Designing a minibinder for a Bacillaceae glutaredoxin domain

The target is a glutaredoxin domain-containing protein from Bacillaceae, and the sequence used may be just one domain of it. The site combines a helical stretch with neighboring loops, and it faces a helical minibinder of 86 residues.

Target sequence: MTLYILPSCCKCEEVIKLFDKLGIDVTVINIFDNLDIGRSLTLDKGLPLLELNDEWLDYEMIMKRYKSEG

Starting binder: GSEEFREKLKKEIVKFADELGSPEIAEILLEIVERNPQMAAIAFLMASGAVEEEGLPVEDAVEALEEIRDNPGLSEEEIREIFKKR

The two are predicted to dock like this:
Amino acid sequence: MTLYILPSCCKCEEVIKLFDKLGIDVTVINIFDNLDIGRSLTLDKGLPLLELNDEWLDYEMIMKRYKSEG
Amino acid sequence: GSEEFREKLKKEIVKFADELGSPEIAEILLEIVERNPQMAAIAFLMASGAVEEEGLPVEDAVEALEEIRDNPGLSEEEIREIFKKR
Repeated sequence: MTLYILPSCCKCEEVIKLFDKLGIDVTVINIFDNLDIGRSLTLDKGLPLLELNDEWLDYEMIMKRYKSEG
Repeated sequence: GSEEFREKLKKEIVKFADELGSPEIAEILLEIVERNPQMAAIAFLMASGAVEEEGLPVEDAVEALEEIRDNPGLSEEEIREIFKKR
């Protein structure tokens, strides 16, 4: 399960804190460390972006799924 | 943290502009960095993706970046639409 982020992004920091609070293990990729992936994801989908198996979740979907699982 | 991010972003912007031979791209993006580094990162990634992956002409990328520079309140989705409608 992989979370794609930008540094200094408020929504990205919020998701990281939420997953830490819930004890969810996630691989965090700063897209500036991999610009080929970052270009495609940013143009097509937006950030933060969660890859879960073959499913892609944007910020609103992440918060809907995990913040309410409280 | 944020100073390190800004420095890396500036380096990547200059590198990209040099690769395209377009100093206008660097000028516009570096101006945006001074006001809103996160917006500049989004604009840079979308411009580079549009040019390199979708074949957007460099002149059109410059025009899109000028629109973004002139509208500092744009959301990520609005910025994406600016590139996609070209």

All structures and effects on binding here are computed predictions, not measurements. Each mutant is built on the best design so far, called the baseline, and compared with it. Target residues are always marked as such, and all others belong to the binder.

Q: In helix 1, K8 packs against target F32, hydrogen bonds to its backbone and forms a salt bridge with target D33, while E12 touches target L35. What does K8I/E12Y do?

A: The calculation disfavors it, and the mutant cannot be placed reliably on the target. Isoleucine can make neither of the lysine's polar contacts, which may matter, though the tyrosine could also contribute.

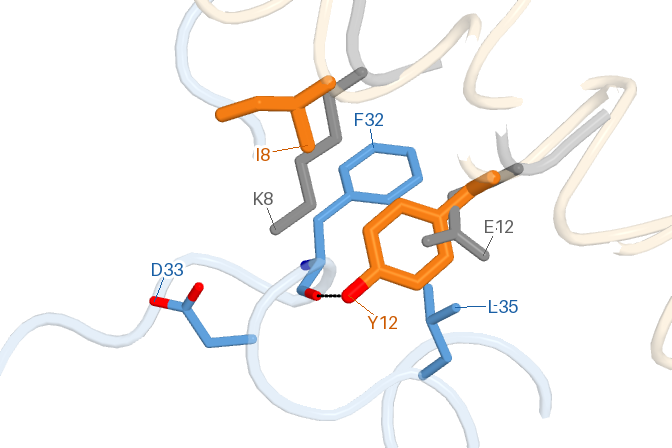
K8I/E12Y near target F32, D33 and L35, with old side chains gray, new ones orange and target residues blue. Each close-up shows one of several predicted models, with close polar atoms joined by dashes; the discussion ignores those that don't recur across predictions.

Q: E52 in helix 3 forms a salt bridge with target R39. R80 in helix 5 hydrogen bonds to the backbone of target T42 and L43 and rests against the latter. How does E52G/R80A fare?

A: It is disfavored, with no trustworthy model of the complex. Both substitutions strip away polar contacts, and glycine may also loosen the helix.

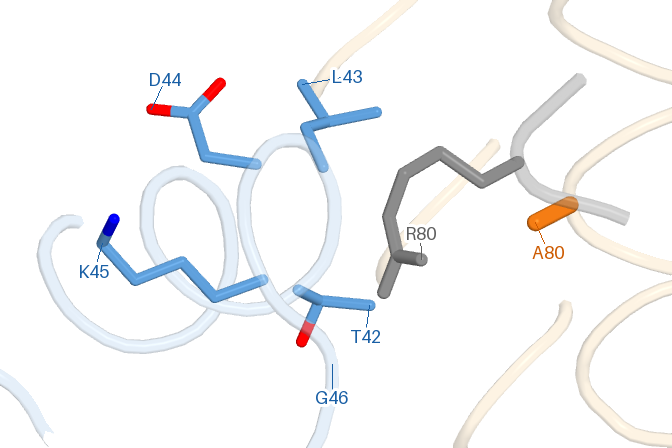
R80A beside the target stretch from T42 to G46.

Q: L9 in helix 1 lies against target F32, and Q38 in helix 3 against target C9. What happens with L9V/Q38F?

A: The calculation favors this mutant, which becomes the baseline. V9 still touches target F32, while F38 reaches target L6 as well as C9. Elsewhere F5 gains contact with target L6, E12 with target F32, and F44 with target L35. Target D44 loses both its salt bridge to K84 and its like-charge encounter with E54. Broader hydrophobic packing probably explains the gain, though neither substitution is tested alone.

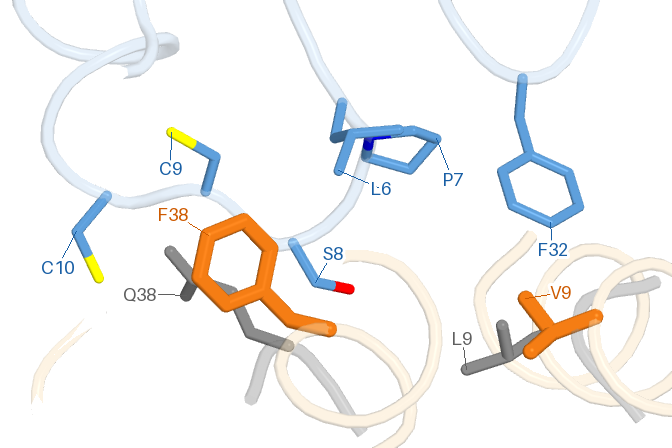
L9V/Q38F with target L6, C9 and F32 and nearby loop residues.

Q: K8 still engages target F32 and D33, and G49 in helix 3 only grazes target R39 and L43. Where does K8Y/G49I land?

A: It is strongly disfavored, and its position on the target is uncertain. Tyrosine gives up the salt bridge, and a branched isoleucine may be too bulky for the glycine's place.

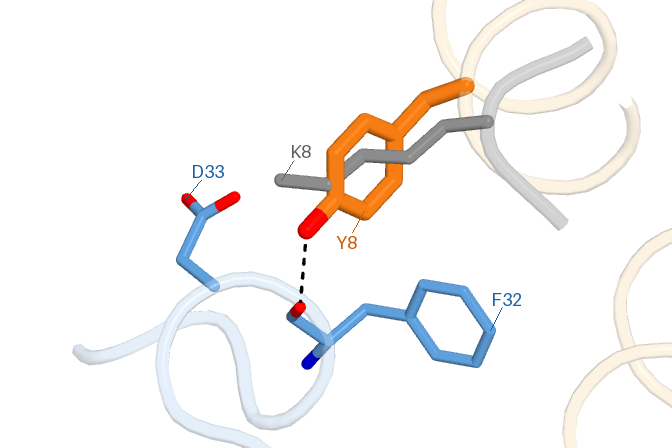
K8Y next to target F32 and D33.

Q: Along helix 3, M46 touches target T42 and E53 touches target S40. What comes of M46W/E53F?

A: The pair is disfavored by the calculation. Large rings might fit poorly against the target helix, but there is no dependable structure to confirm this.

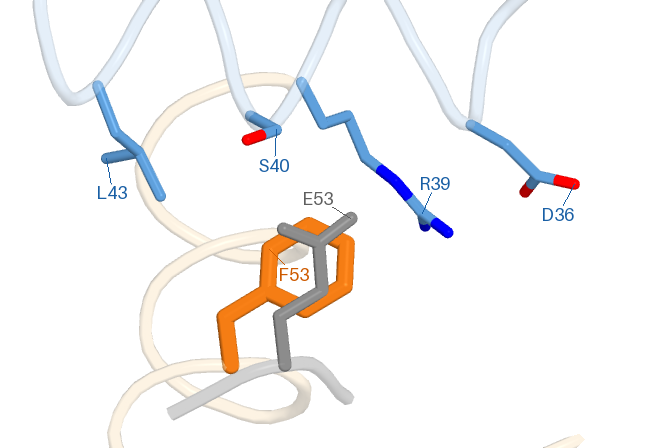
E53F with target D36, R39, S40 and L43.

Q: E12 now lies against target F32 and L35, and E53 against target S40. What follows from reversing both charges with E12R/E53R?

A: This mutant is disfavored. R12 keeps the same neighbors, and R53 makes a hydrogen bond to target S40 and a salt bridge with target D44. However, K8 loses its hydrogen bond to the backbone of target F32. A positive charge one turn from K8 may disturb it enough to outweigh the new contacts.

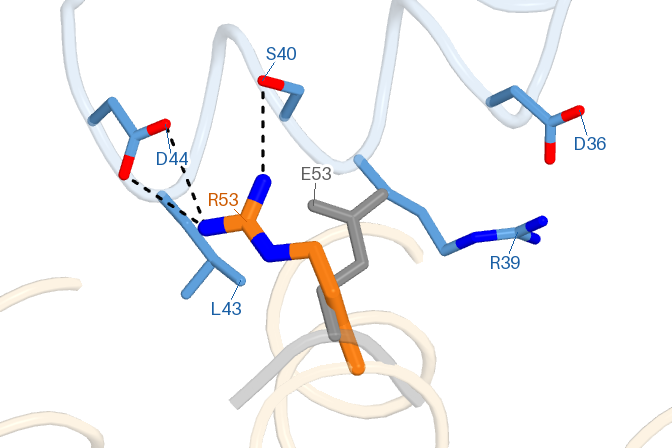
E53R among target residues including R39, S40 and D44.

Q: E52 pairs with target R39. In this baseline, R80 hydrogen bonds to the backbone of target T42 and K45 and leans on target L43 and K45. How is E52N/R80K judged?

A: The calculation disfavors it and settles on no clear arrangement. Asparagine lacks the charge for a salt bridge. Lysine stays positive but lacks arginine's broad guanidinium group, which can span several backbone oxygens. Either loss could be responsible.

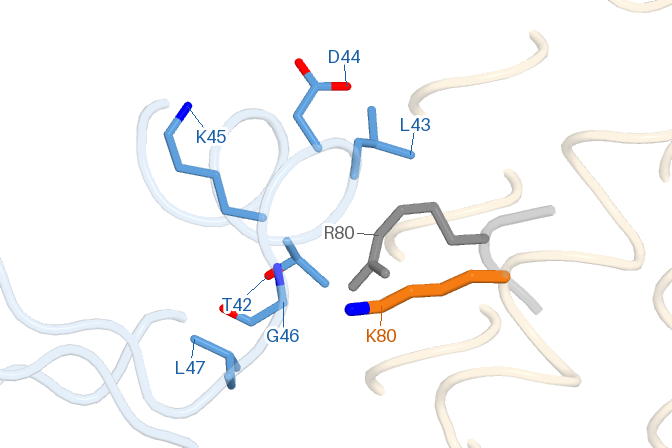
R80K alongside target residues T42 through L47.

Q: In helix 3, F38 contacts target L6 and C9, and F44 contacts target F32 and L35. What if each gains a hydroxyl, in F38Y/F44Y?

A: The mutant is neither favored nor disfavored, so the baseline stays. Y38 adds contact with target S8. Y44 keeps target F32 and trades target L35 for a hydrogen bond to target R39, while E76 slips off target G46. These gains and losses may cancel.

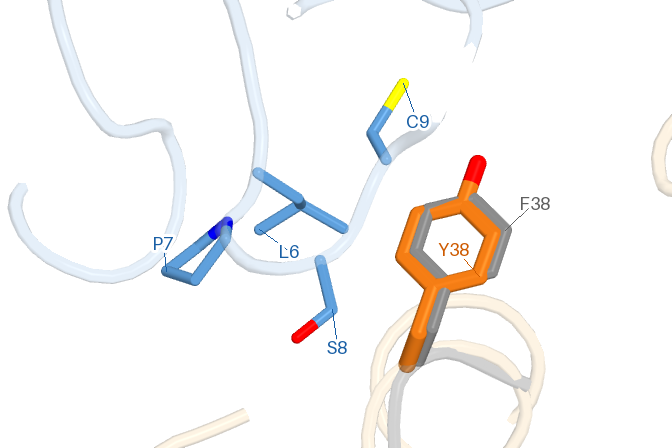
F38Y beside target L6, P7, S8 and C9.

Q: D18 in helix 1 and G73 in a loop have no consistent contact with the target. What is the effect of D18R/G73D?

A: The calculation is essentially indifferent, and the substitutions are not kept. Neither new residue engages the target, which probably explains why the altered charges matter so little.

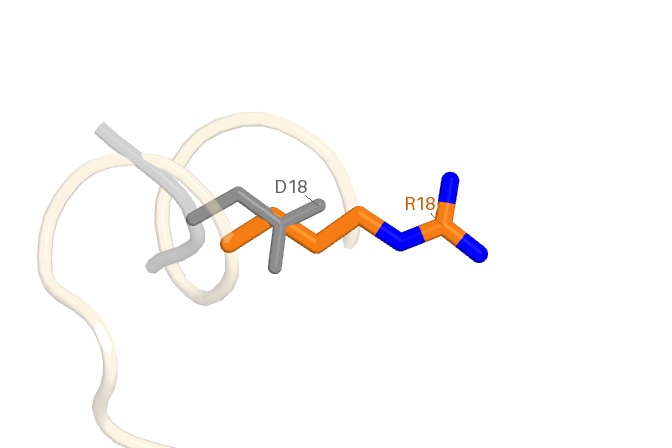
D18R, with no target residue near enough to draw.

Q: F38 sits against target L6 and C9, and G49 lightly brushes target R39 and L43. How does F38Y/G49A compare?

A: It comes out about level, leaving the baseline unchanged. Y38 keeps the same partners, and A49 now packs against target R39 and L43. In helix 5, E76 loses its contacts with target G46 and L47, and R80 its packing on target K45. A methyl group seems to fit at position 49, without a net gain in this pair.

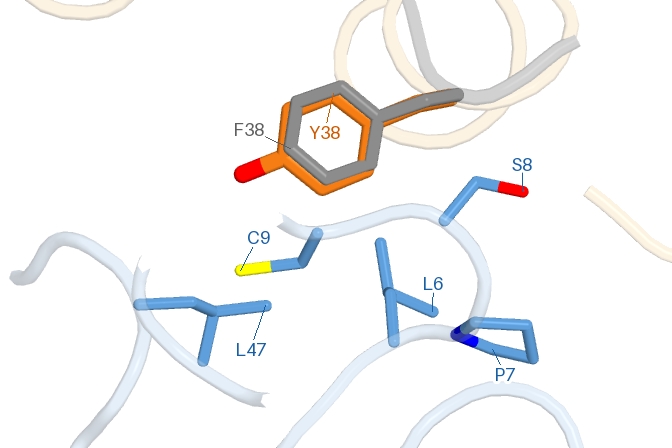
F38Y with target L6 through C9 and target L47.

Q: L45 in helix 3 nestles among target I31, F32, G38, R39 and T42, while R80 holds the backbone of target T42 and K45. What does L45F/R80Q bring?

A: It is disfavored, and the modelled complex is too uncertain to read. Phenylalanine may overfill the space that leucine occupies, and the shorter, neutral glutamine may not reproduce arginine's hydrogen bonds.

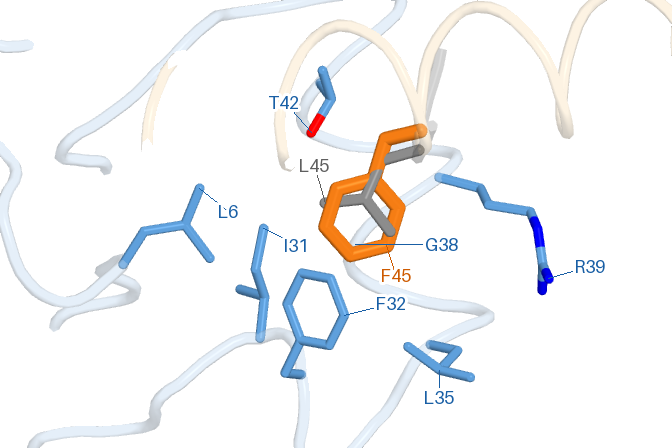
L45F amid target residues including I31, F32, G38, R39 and T42.

Q: E12 touches target F32 and L35, and R80 engages target T42, L43 and K45. What about E12R/R80A?

A: The calculation disfavors it heavily and gives no reliable placement. Each substitution has already appeared in a disfavored pair. Together they may unsettle both helix 1 and helix 5 at the interface, though their shares cannot be separated.

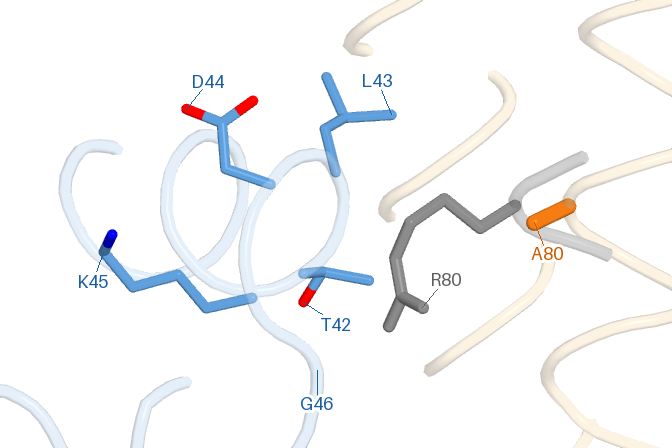
R80A near target T42, L43, D44, K45 and G46.

Q: In helix 3, I42 rests on target L6, and G49 just reaches target R39 and L43. How does I42V/G49D turn out?

A: This pair is disfavored. V42 only skims target L6 and T42, and D49 presses against target R39 and L43 without a salt bridge. L45 loses contact with target I31 and T42, and S48 stops packing against target R39. The aspartate may wedge the helices apart, while the shorter valine may leave a gap.

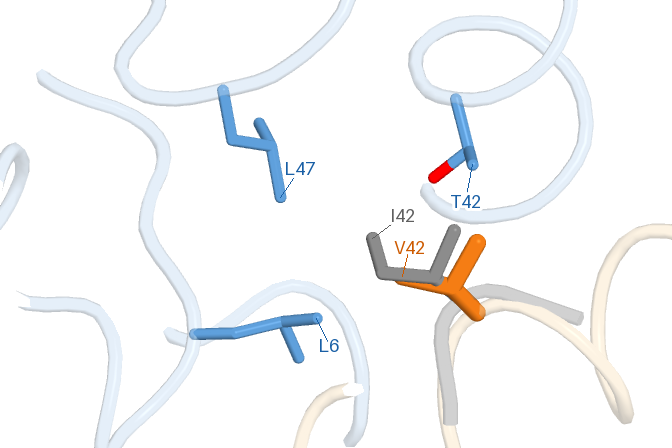
I42V with target L6, T42 and L47.

Q: E53 touches target S40. E76 in helix 5 lies against target G46 and hydrogen bonds to the backbone of target L47. What results from E53R/E76Q?

A: The calculation strongly favors it, and it becomes the baseline. Q76 keeps the glutamate's contacts and adds packing on target L47, while R53 only brushes target D36, R39 and S40. A41 picks up target L6, and L45 target L35. Shedding negative charge may suit a site that includes target D36 and D44, but the modest contact changes do not fully explain so large a gain. E53R was also part of a disfavored pair, and neither substitution is isolated.

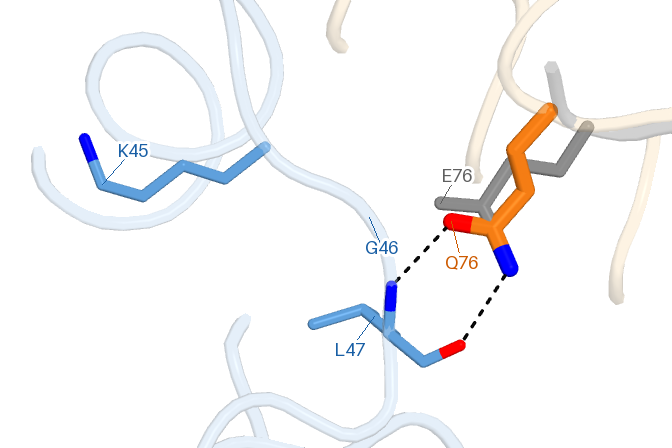
E76Q beside target K45, G46 and L47.

Q: R53 now sits loosely by target D36, R39 and S40, and Q76 engages target G46 and L47. What does the calculation make of R53V/Q76M?

A: It disfavors the mutant. V53 has no lasting target contact, and M76 touches target T42 and G46 but loses the hydrogen bond to target L47. L45 also lets go of target L35. Polar side chains appear better suited to at least one of these positions.

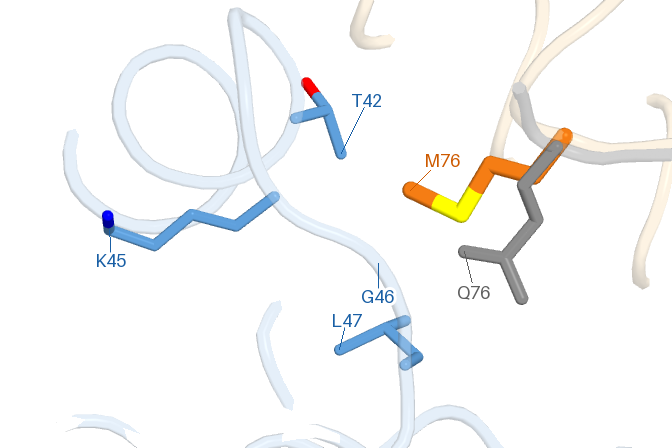
Q76M with target T42, K45, G46 and L47.

Q: S2 in helix 1 makes faint contact with target S8, as G49 does with target R39. How does S2N/G49W do?

A: It is disfavored by a wide margin. N2 hydrogen bonds to target S8, and W49 spreads over target R39, S40 and L43. Meanwhile A41 loses target L6, F44 loses target L35, and L45 loses target I31. The tryptophan probably props helix 3 away from the hydrophobic patch, making its own contacts at its neighbors' expense.

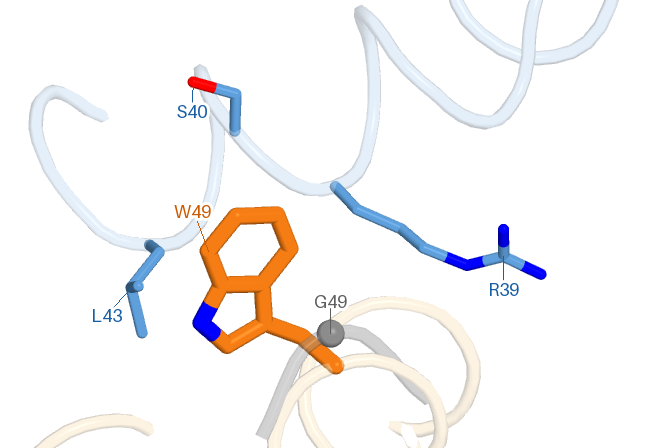
G49W against target R39, S40 and L43.

Q: P57 lies in a loop with no regular target contact, and K84 in helix 5 scarcely reaches target L43. What is the verdict on P57S/K84R?

A: It is favored by the calculation and becomes the baseline. S57 likewise makes no steady contact, while R84 hydrogen bonds to the backbone of target L43. Q76 stops packing on target L47 but keeps its hydrogen bond there. The added backbone bond is a plausible cause, although an effect of S57 on the loop cannot be excluded.

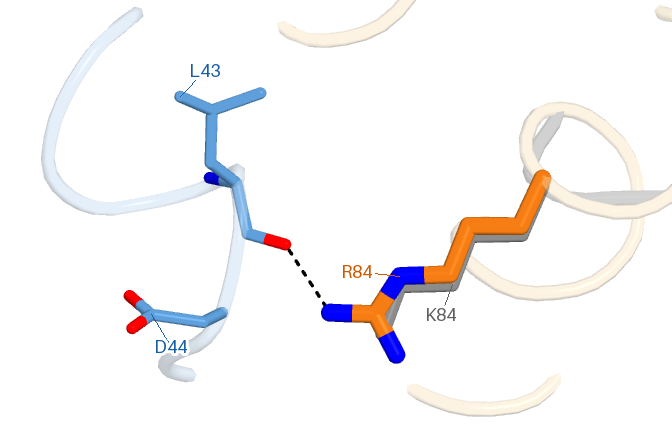
K84R near target L43 and D44.

That mutant is the best design overall. It carries L9V/Q38F/E53R/P57S/E76Q/K84R, is strongly favored over the start, and has a confidently predicted interface.

Final binder: GSEEFREKVKKEIVKFADELGSPEIAEILLEIVERNPFMAAIAFLMASGAVEREGLSVEDAVEALEEIRDNPGLSQEEIREIFRKR

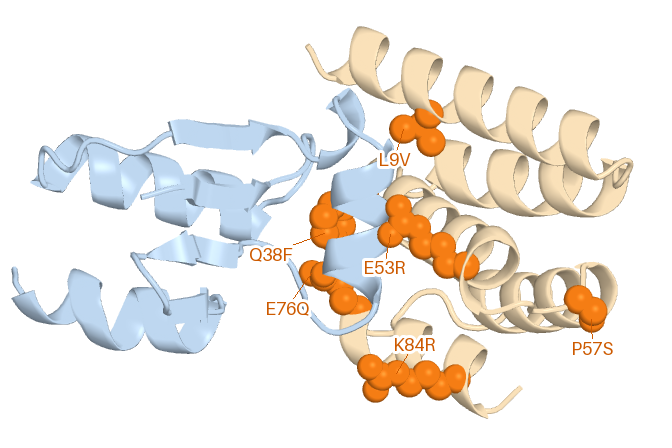
The final complex, with the target pale blue, the binder pale orange and side chains that differ from the start as orange spheres.

The predictions favor a binder that covers the hydrophobic patch of target L6, I31, F32 and L35. F5 and V9 from helix 1 do this together with F38, A41, I42, F44 and L45 from helix 3. Aromatic rings suit positions 38 and 44, where tyrosine does about as well as phenylalanine. Position 49 appears to need glycine or alanine, probably so that helix 3 can lie close.

Around that patch, the predictions favor complementary polar groups. In the final model K8 pairs with target D33, S48 and E52 engage target R39, and R53 now forms a salt bridge with target D36 and a hydrogen bond to target S40. Helix 5 supplies hydrogen bonds to the target backbone, from Q76 to target L47, from R80 to target T42, L43 and K45, and from R84 to target L43.

Because the substitutions come in pairs, advice on single positions is an inference. With that limit, the predictions argue against replacing K8, E12, E52 or R80, putting large rings at 45 or 46, making 53 and 76 hydrophobic, or placing anything bigger than alanine at 49.